Biochemist: What is the starting design, and how does it sit on its target, an archaeal DUF5655 domain-containing protein?

The target sequence: MKNPGHLFLWARLAEIVRDGSAGLPVTVDEPGDLRIETGAGRPFASVRIQLHHVGVYLLPLYYYPYILPSSLESKKSGAATLRFTNEEDAMIGELGTLIERCLSTIGNY

The starting minibinder: GIEVDAEDYSISDGVLRVRMAGREVPFSLKQLLDFDWPEAIRMVVFDALHFELAPLGVRFTVDVDEDDSGRKRIRIRQ

The predicted pose of the binder on its target:
């Protein structure tokens, strides 16, 4: 684990992603590393601890950038990635909306 | 740059071409370097290969890592 000090932040983000993706296959679920695929075996979502942040990785966001809520634009890092560093970040609550939008894209990418 | 560890690939003119099971999939190295490494790259590379190989029943893995010095590596295995 690259940064154990982010474990609580990771757990909060992973809970939102896991709950929002209920029904999809979870291929990895361990402290600091959550990975979810579609039923067709395509990547869907991942939440991973990195050295200086926790990354939320969403393949639907790569294919459909317009689904990103404006409230989360400041968290975007390249295509498909949101970075979080603070567990009290008010924008964490907006992640659930983004996951719901990602689910609506399955079958279209 | 990017280190590639795959059974059959070539790199020319900024394009990585990965070959598996009679299929060839191209990736722009410039585009790959613009992603937030390593997990976004893993997802995109896997999905592109999956699109070509899953209809053939071919199974494979993609692992992407970055060492302490920032060296980026893509490992692809059938």

Structural biologist: Every structure and binding effect here is computed, not measured. The binder lays its second helix across the target's strands and neighbouring loops. Its Met43 sits among target Pro43, Phe44, Ala45, Tyr57 and Leu59, while its Asp36, Glu39 and Asp47 pair with target Arg83, Arg48 and Arg42, respectively.

Biochemist: What does changing binder Glu39 to Trp do?

Structural biologist: It is predicted to impair binding. Glutamate has a salt bridge to target Arg48 and a hydrogen bond to Ser46. Tryptophan gives up both and leans on target Arg35 instead. The binder also shifts, and its Phe35 loses contact with target Tyr62 and Ala79.

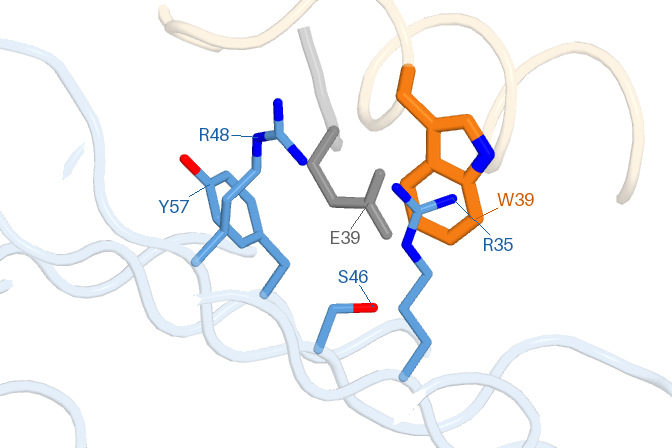
Glu39 to Trp, with the old side chain gray, the new one orange, and target Arg35, Ser46, Arg48 and Tyr57 blue. Here and below, any dashes link polar atoms that lie close in one sampled model; the discussion ignores those that don't recur across predictions.

Biochemist: And Asp36 to Lys, in the loop between the binder's helices?

Structural biologist: Predicted binding is sharply reduced. Aspartate hydrogen-bonds to target Ser77 and pairs with Arg83. The variant cannot be placed reliably, so repulsion between lysine and that arginine is only an inference.

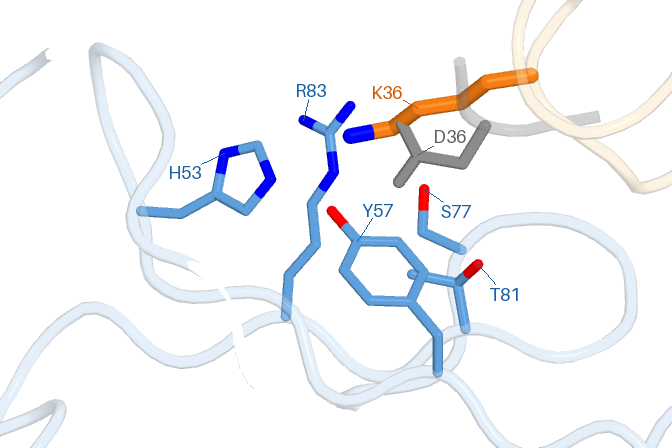
Asp36 to Lys, overlaid on the earlier pose, with target Ser77, Thr81 and Arg83.

Biochemist: What about His50 to Ser, farther along the second helix?

Structural biologist: That is predicted to diminish binding. Histidine hydrogen-bonds to the backbone of target Ala40 and rests against Gly41 and Arg42. Serine makes no lasting contact, probably because it is too short to reach that loop.

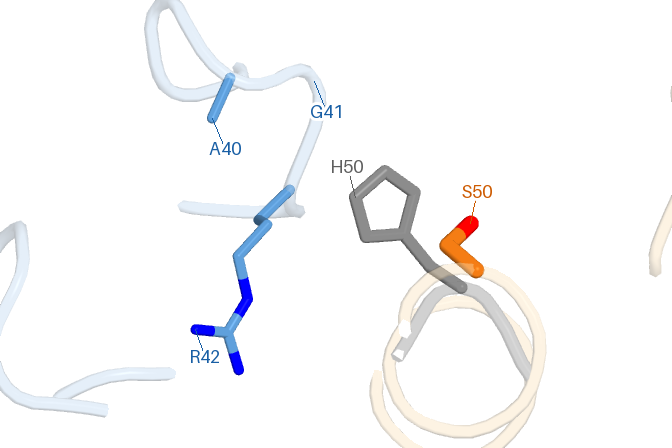
His50 to Ser, with target Ala40, Gly41 and Arg42.

Biochemist: How does Asp47 to Ile fare, a turn earlier?

Structural biologist: It is predicted to be severely damaging. Isoleucine cannot reproduce aspartate's salt bridge to target Arg42 or its hydrogen bond to Tyr63. That is a plausible cause, though the variant's placement is too uncertain to read contacts from.

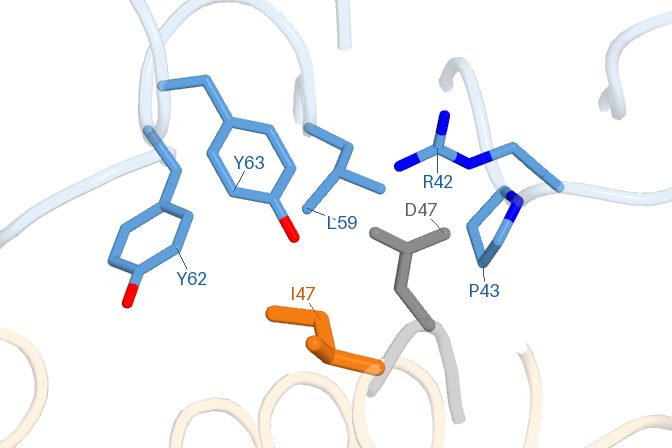
Asp47 to Ile, overlaid on the earlier pose, with target Arg42, Leu59 and Tyr63.

Biochemist: Back in the binder's loop, what about Trp37 to Glu?

Structural biologist: Predicted binding is greatly improved. Tryptophan has no consistent partner, whereas glutamate hydrogen-bonds to target His53 and Tyr57 and forms a salt bridge with Arg83. A carboxylate seems well matched to this cluster of hydrogen-bond donors and positive charge. This variant becomes the working design.

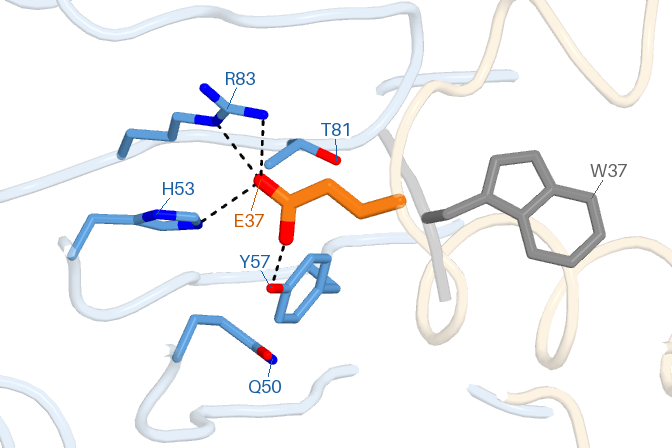
Trp37 to Glu, with target His53, Tyr57 and Arg83.

Biochemist: What happens on taking that Glu37 to Gln?

Structural biologist: The variant is inferior by the score, so glutamate stays. The amide keeps the hydrogen bonds to target His53 and Tyr57, but Arg83 loses its salt bridges to both this position and binder Asp36. With the shape nearly identical, charge is the likely difference.

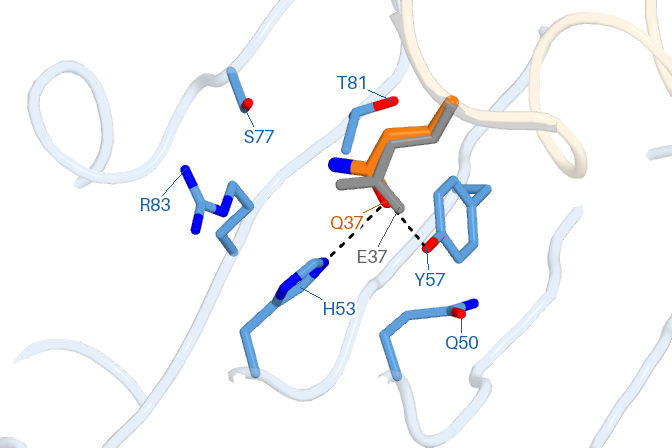
Glu37 to Gln, with target His53, Tyr57 and Arg83.

Biochemist: And Phe35 to Leu, in the first helix?

Structural biologist: It is predicted to boost binding, and joins Glu37 in the working design. Phenylalanine touches target Tyr62 and Ala79, and leucine keeps only Tyr62. Elsewhere, binder Glu39 gains a salt bridge to target Arg35, while binder Arg42 settles against Arg35 and away from the positive charge of target Arg48. The smaller side chain may let the neighbouring helix seat better.

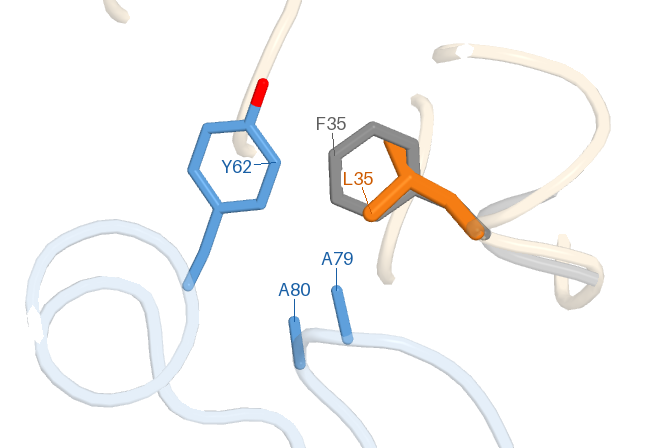
Phe35 to Leu, with target Tyr62, Ala79 and Ala80.

Biochemist: How about Glu37 to Asp?

Structural biologist: Predicted binding is reduced. Aspartate retains the hydrogen bonds and the salt bridge but no longer nestles against target His53. Binder Glu39 also loses target Arg35, and binder Met43 loses target Phe44. Perhaps the shorter acid reaches its partners at a cost to the fit nearby.

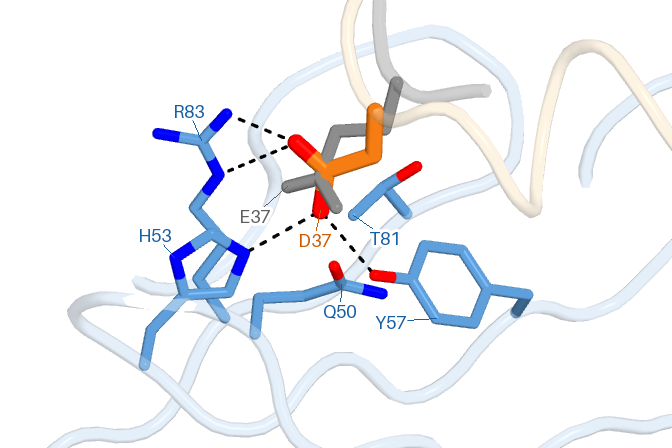
Glu37 to Asp, with target His53, Tyr57 and Arg83.

Biochemist: What does Phe46 to Tyr do in the second helix?

Structural biologist: The substitution is predicted to be tolerated, with no clear gain, so phenylalanine stays. Either ring lies against target Pro43, and the added hydroxyl finds no hydrogen-bond partner on the target.

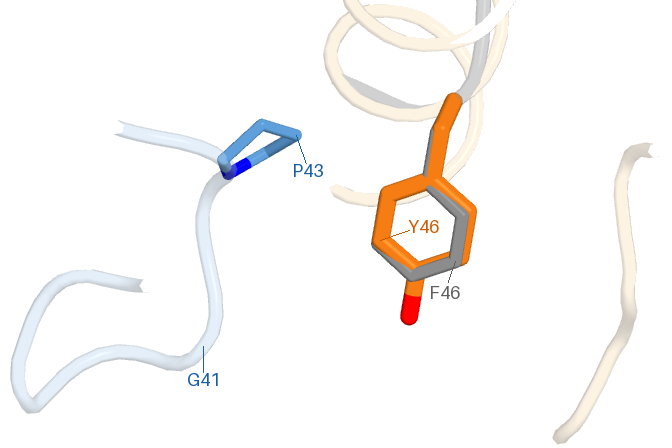
Phe46 to Tyr, with target Gly41 and Pro43.

Biochemist: And Asp34 to Asn, in the first helix?

Structural biologist: Predicted binding is essentially unchanged, and the working design keeps aspartate. It only grazes target Gly78 and Ala79, and asparagine just brushes Gly78, so this charge appears to matter little.

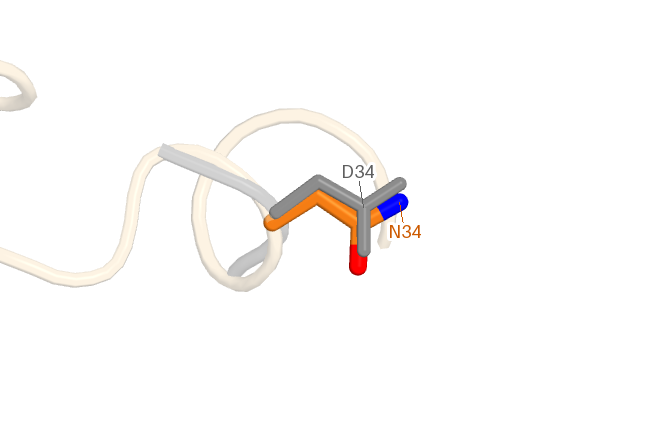
Asp34 to Asn, with no target residue near enough to draw.

Biochemist: What comes of Met43 to Ile?

Structural biologist: It is predicted to be tolerated, though it is not carried forward. In the working design, methionine contacts target Pro43, Phe44, Ala45, Tyr57, Leu58 and Leu59. The shorter, branched isoleucine holds on to Pro43, Tyr57 and Leu59, apparently covering enough of this hydrophobic patch.

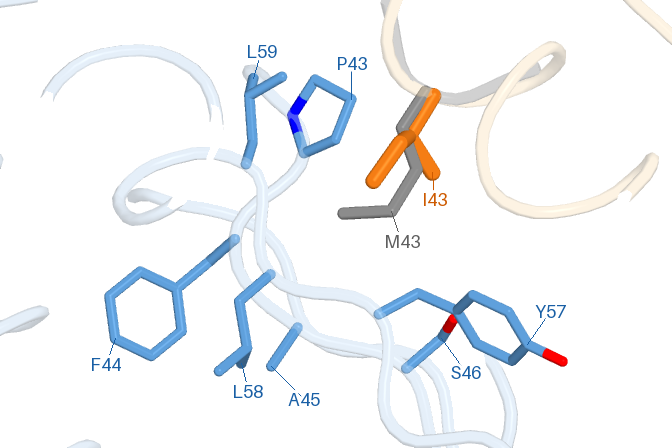
Met43 to Ile, with target Pro43, Phe44, Ala45, Tyr57 and Leu59.

Biochemist: And His50 to Trp?

Structural biologist: The two are about level by the score, so histidine remains. Tryptophan preserves the hydrogen bond to the backbone of target Ala40 and lies against Ala40 and Arg42 in place of Gly41. Both rings offer an NH with enough reach, which may be what serine lacks.

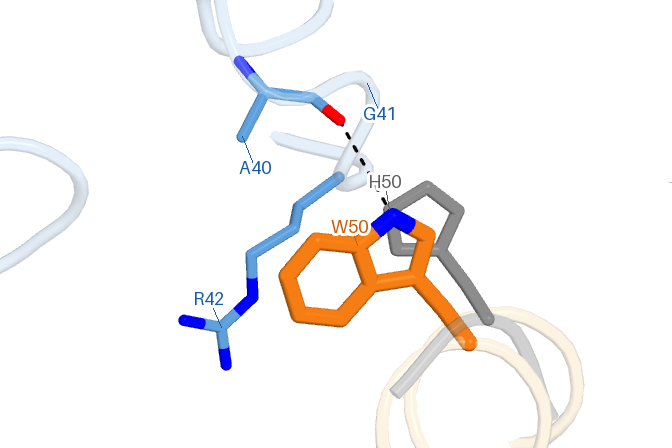
His50 to Trp, with target Ala40, Gly41 and Arg42.

Biochemist: What about Met43 to Ser?

Structural biologist: That is predicted to impair binding severely. Of methionine's partners, only target Pro43 remains. A small polar side chain presumably leaves bare the surface around target Tyr57 and Leu59 that both methionine and isoleucine cover.

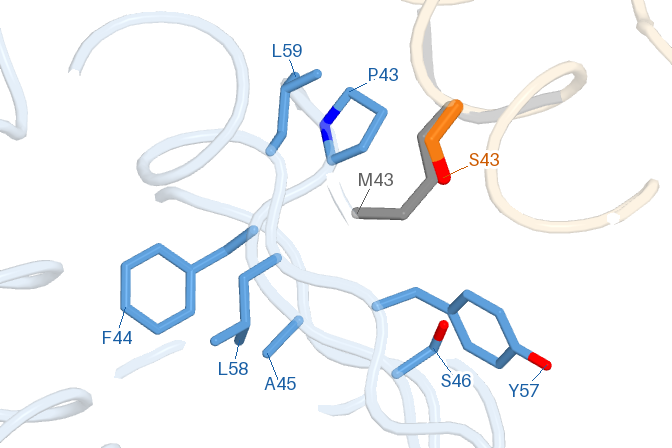
Met43 to Ser, with target Pro43, Phe44, Ala45, Tyr57 and Leu59.

Biochemist: How does Glu39 to Lys compare with the working design?

Structural biologist: It is far inferior by the score. Glutamate bridges target Arg35 and Arg48 and hydrogen-bonds to Ser46. Lysine still lies along target Arg48 and Tyr57, but forfeits those polar bonds and brings a positive charge beside Arg48, probably turning attraction into repulsion.

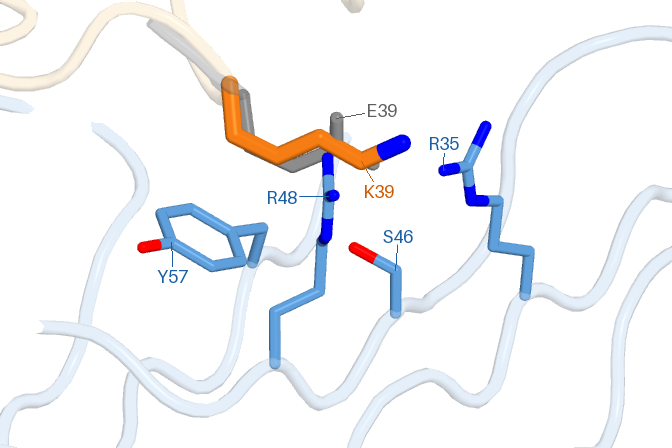
Glu39 to Lys, with target Arg35, Ser46, Arg48 and Tyr57.

Biochemist: And Gln31 to His, in the first helix?

Structural biologist: Predicted binding is about the same, and glutamine is kept. It scarcely reaches target Tyr62, whereas histidine rests against that residue and hydrogen-bonds to it. The contacts do not explain why this brings no gain.

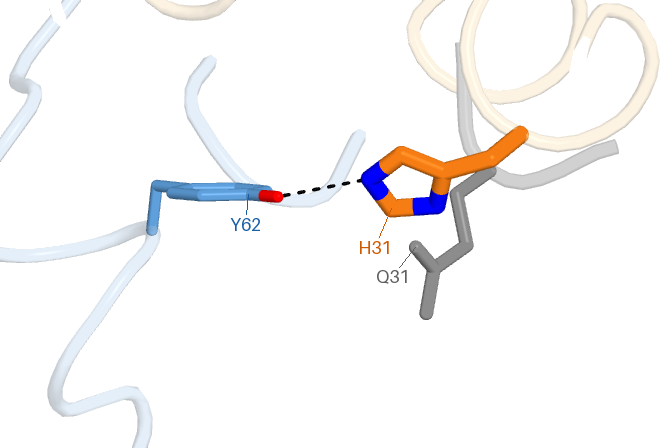
Gln31 to His, with target Tyr62.

Biochemist: What about the binder's own Arg42 to Trp?

Structural biologist: It is predicted to be tolerated, without displacing the working design. Arginine sits against the like-charged target Arg35, while tryptophan contacts target Pro43. Any relief from repulsion may be offset because binder Glu39 loses its salt bridge to Arg35.

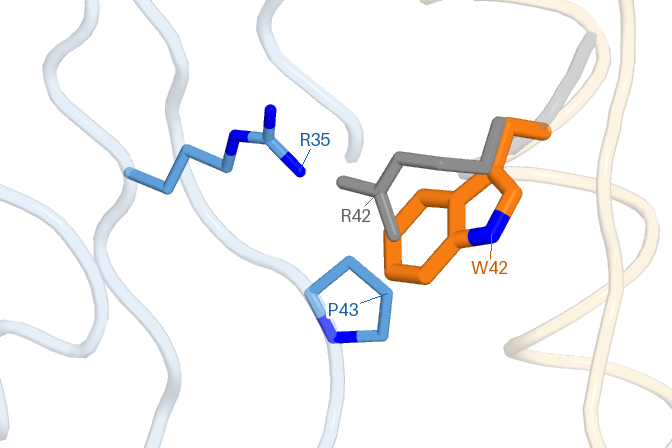
Binder Arg42 to Trp, with target Arg35 and Pro43.

Biochemist: And Asp47 to Val?

Structural biologist: This substitution is predicted to be damaging. Valine touches target Arg42 and Leu59, but the salt bridge to Arg42 and the hydrogen bond to Tyr63 are gone. Binder His50 and Phe51 pick up contacts with target Arg42, apparently without making up the loss.

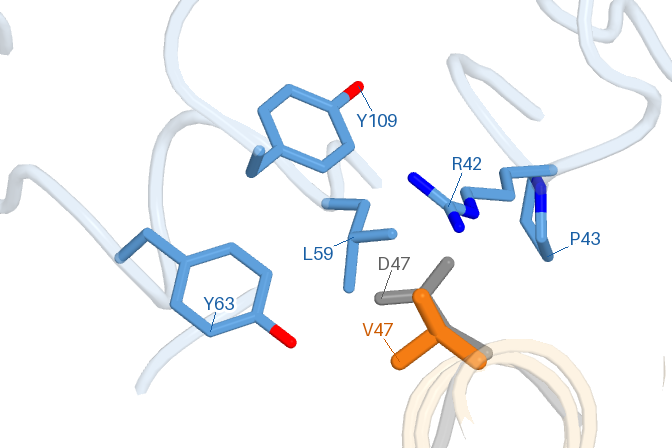
Asp47 to Val, with target Arg42, Leu59 and Tyr63.

Biochemist: Which design ranks highest overall?

Structural biologist: The one carrying Trp37 to Glu and Phe35 to Leu. Its predicted binding is greatly improved over the start, and its interface is modelled with confidence.

Its sequence: GIEVDAEDYSISDGVLRVRMAGREVPFSLKQLLDLDEPEAIRMVVFDALHFELAPLGVRFTVDVDEDDSGRKRIRIRQ

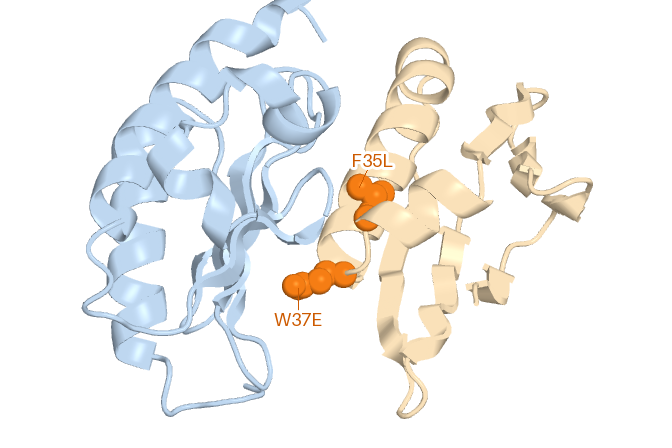
The final complex, with the target pale blue, the binder pale orange, and the substituted Leu35 and Glu37 as orange spheres.

Biochemist: So what does this target want from a binder?

Structural biologist: The predictions favor acidic side chains around a hydrophobic centre. On the binder, that means Asp36 and Glu37 facing target Arg83, Glu39 between target Arg35 and Arg48, and Asp47 meeting target Arg42 and Tyr63. At position 37, both charge and length appear to count.

At the centre, they favor methionine or isoleucine at binder position 43, covering target Pro43, Tyr57 and Leu59. Leucine is preferred to phenylalanine at position 35, and position 50 suits histidine or tryptophan, which can reach the target's backbone. Binder positions 31, 34, 42 and 46 accept the substitutions tried without predicted benefit.

The predictions argue against lysine at binder position 36 or 39, tryptophan at 37 or 39, a branched hydrophobic residue in place of Asp47, and shrinking Met43 or His50 to serine.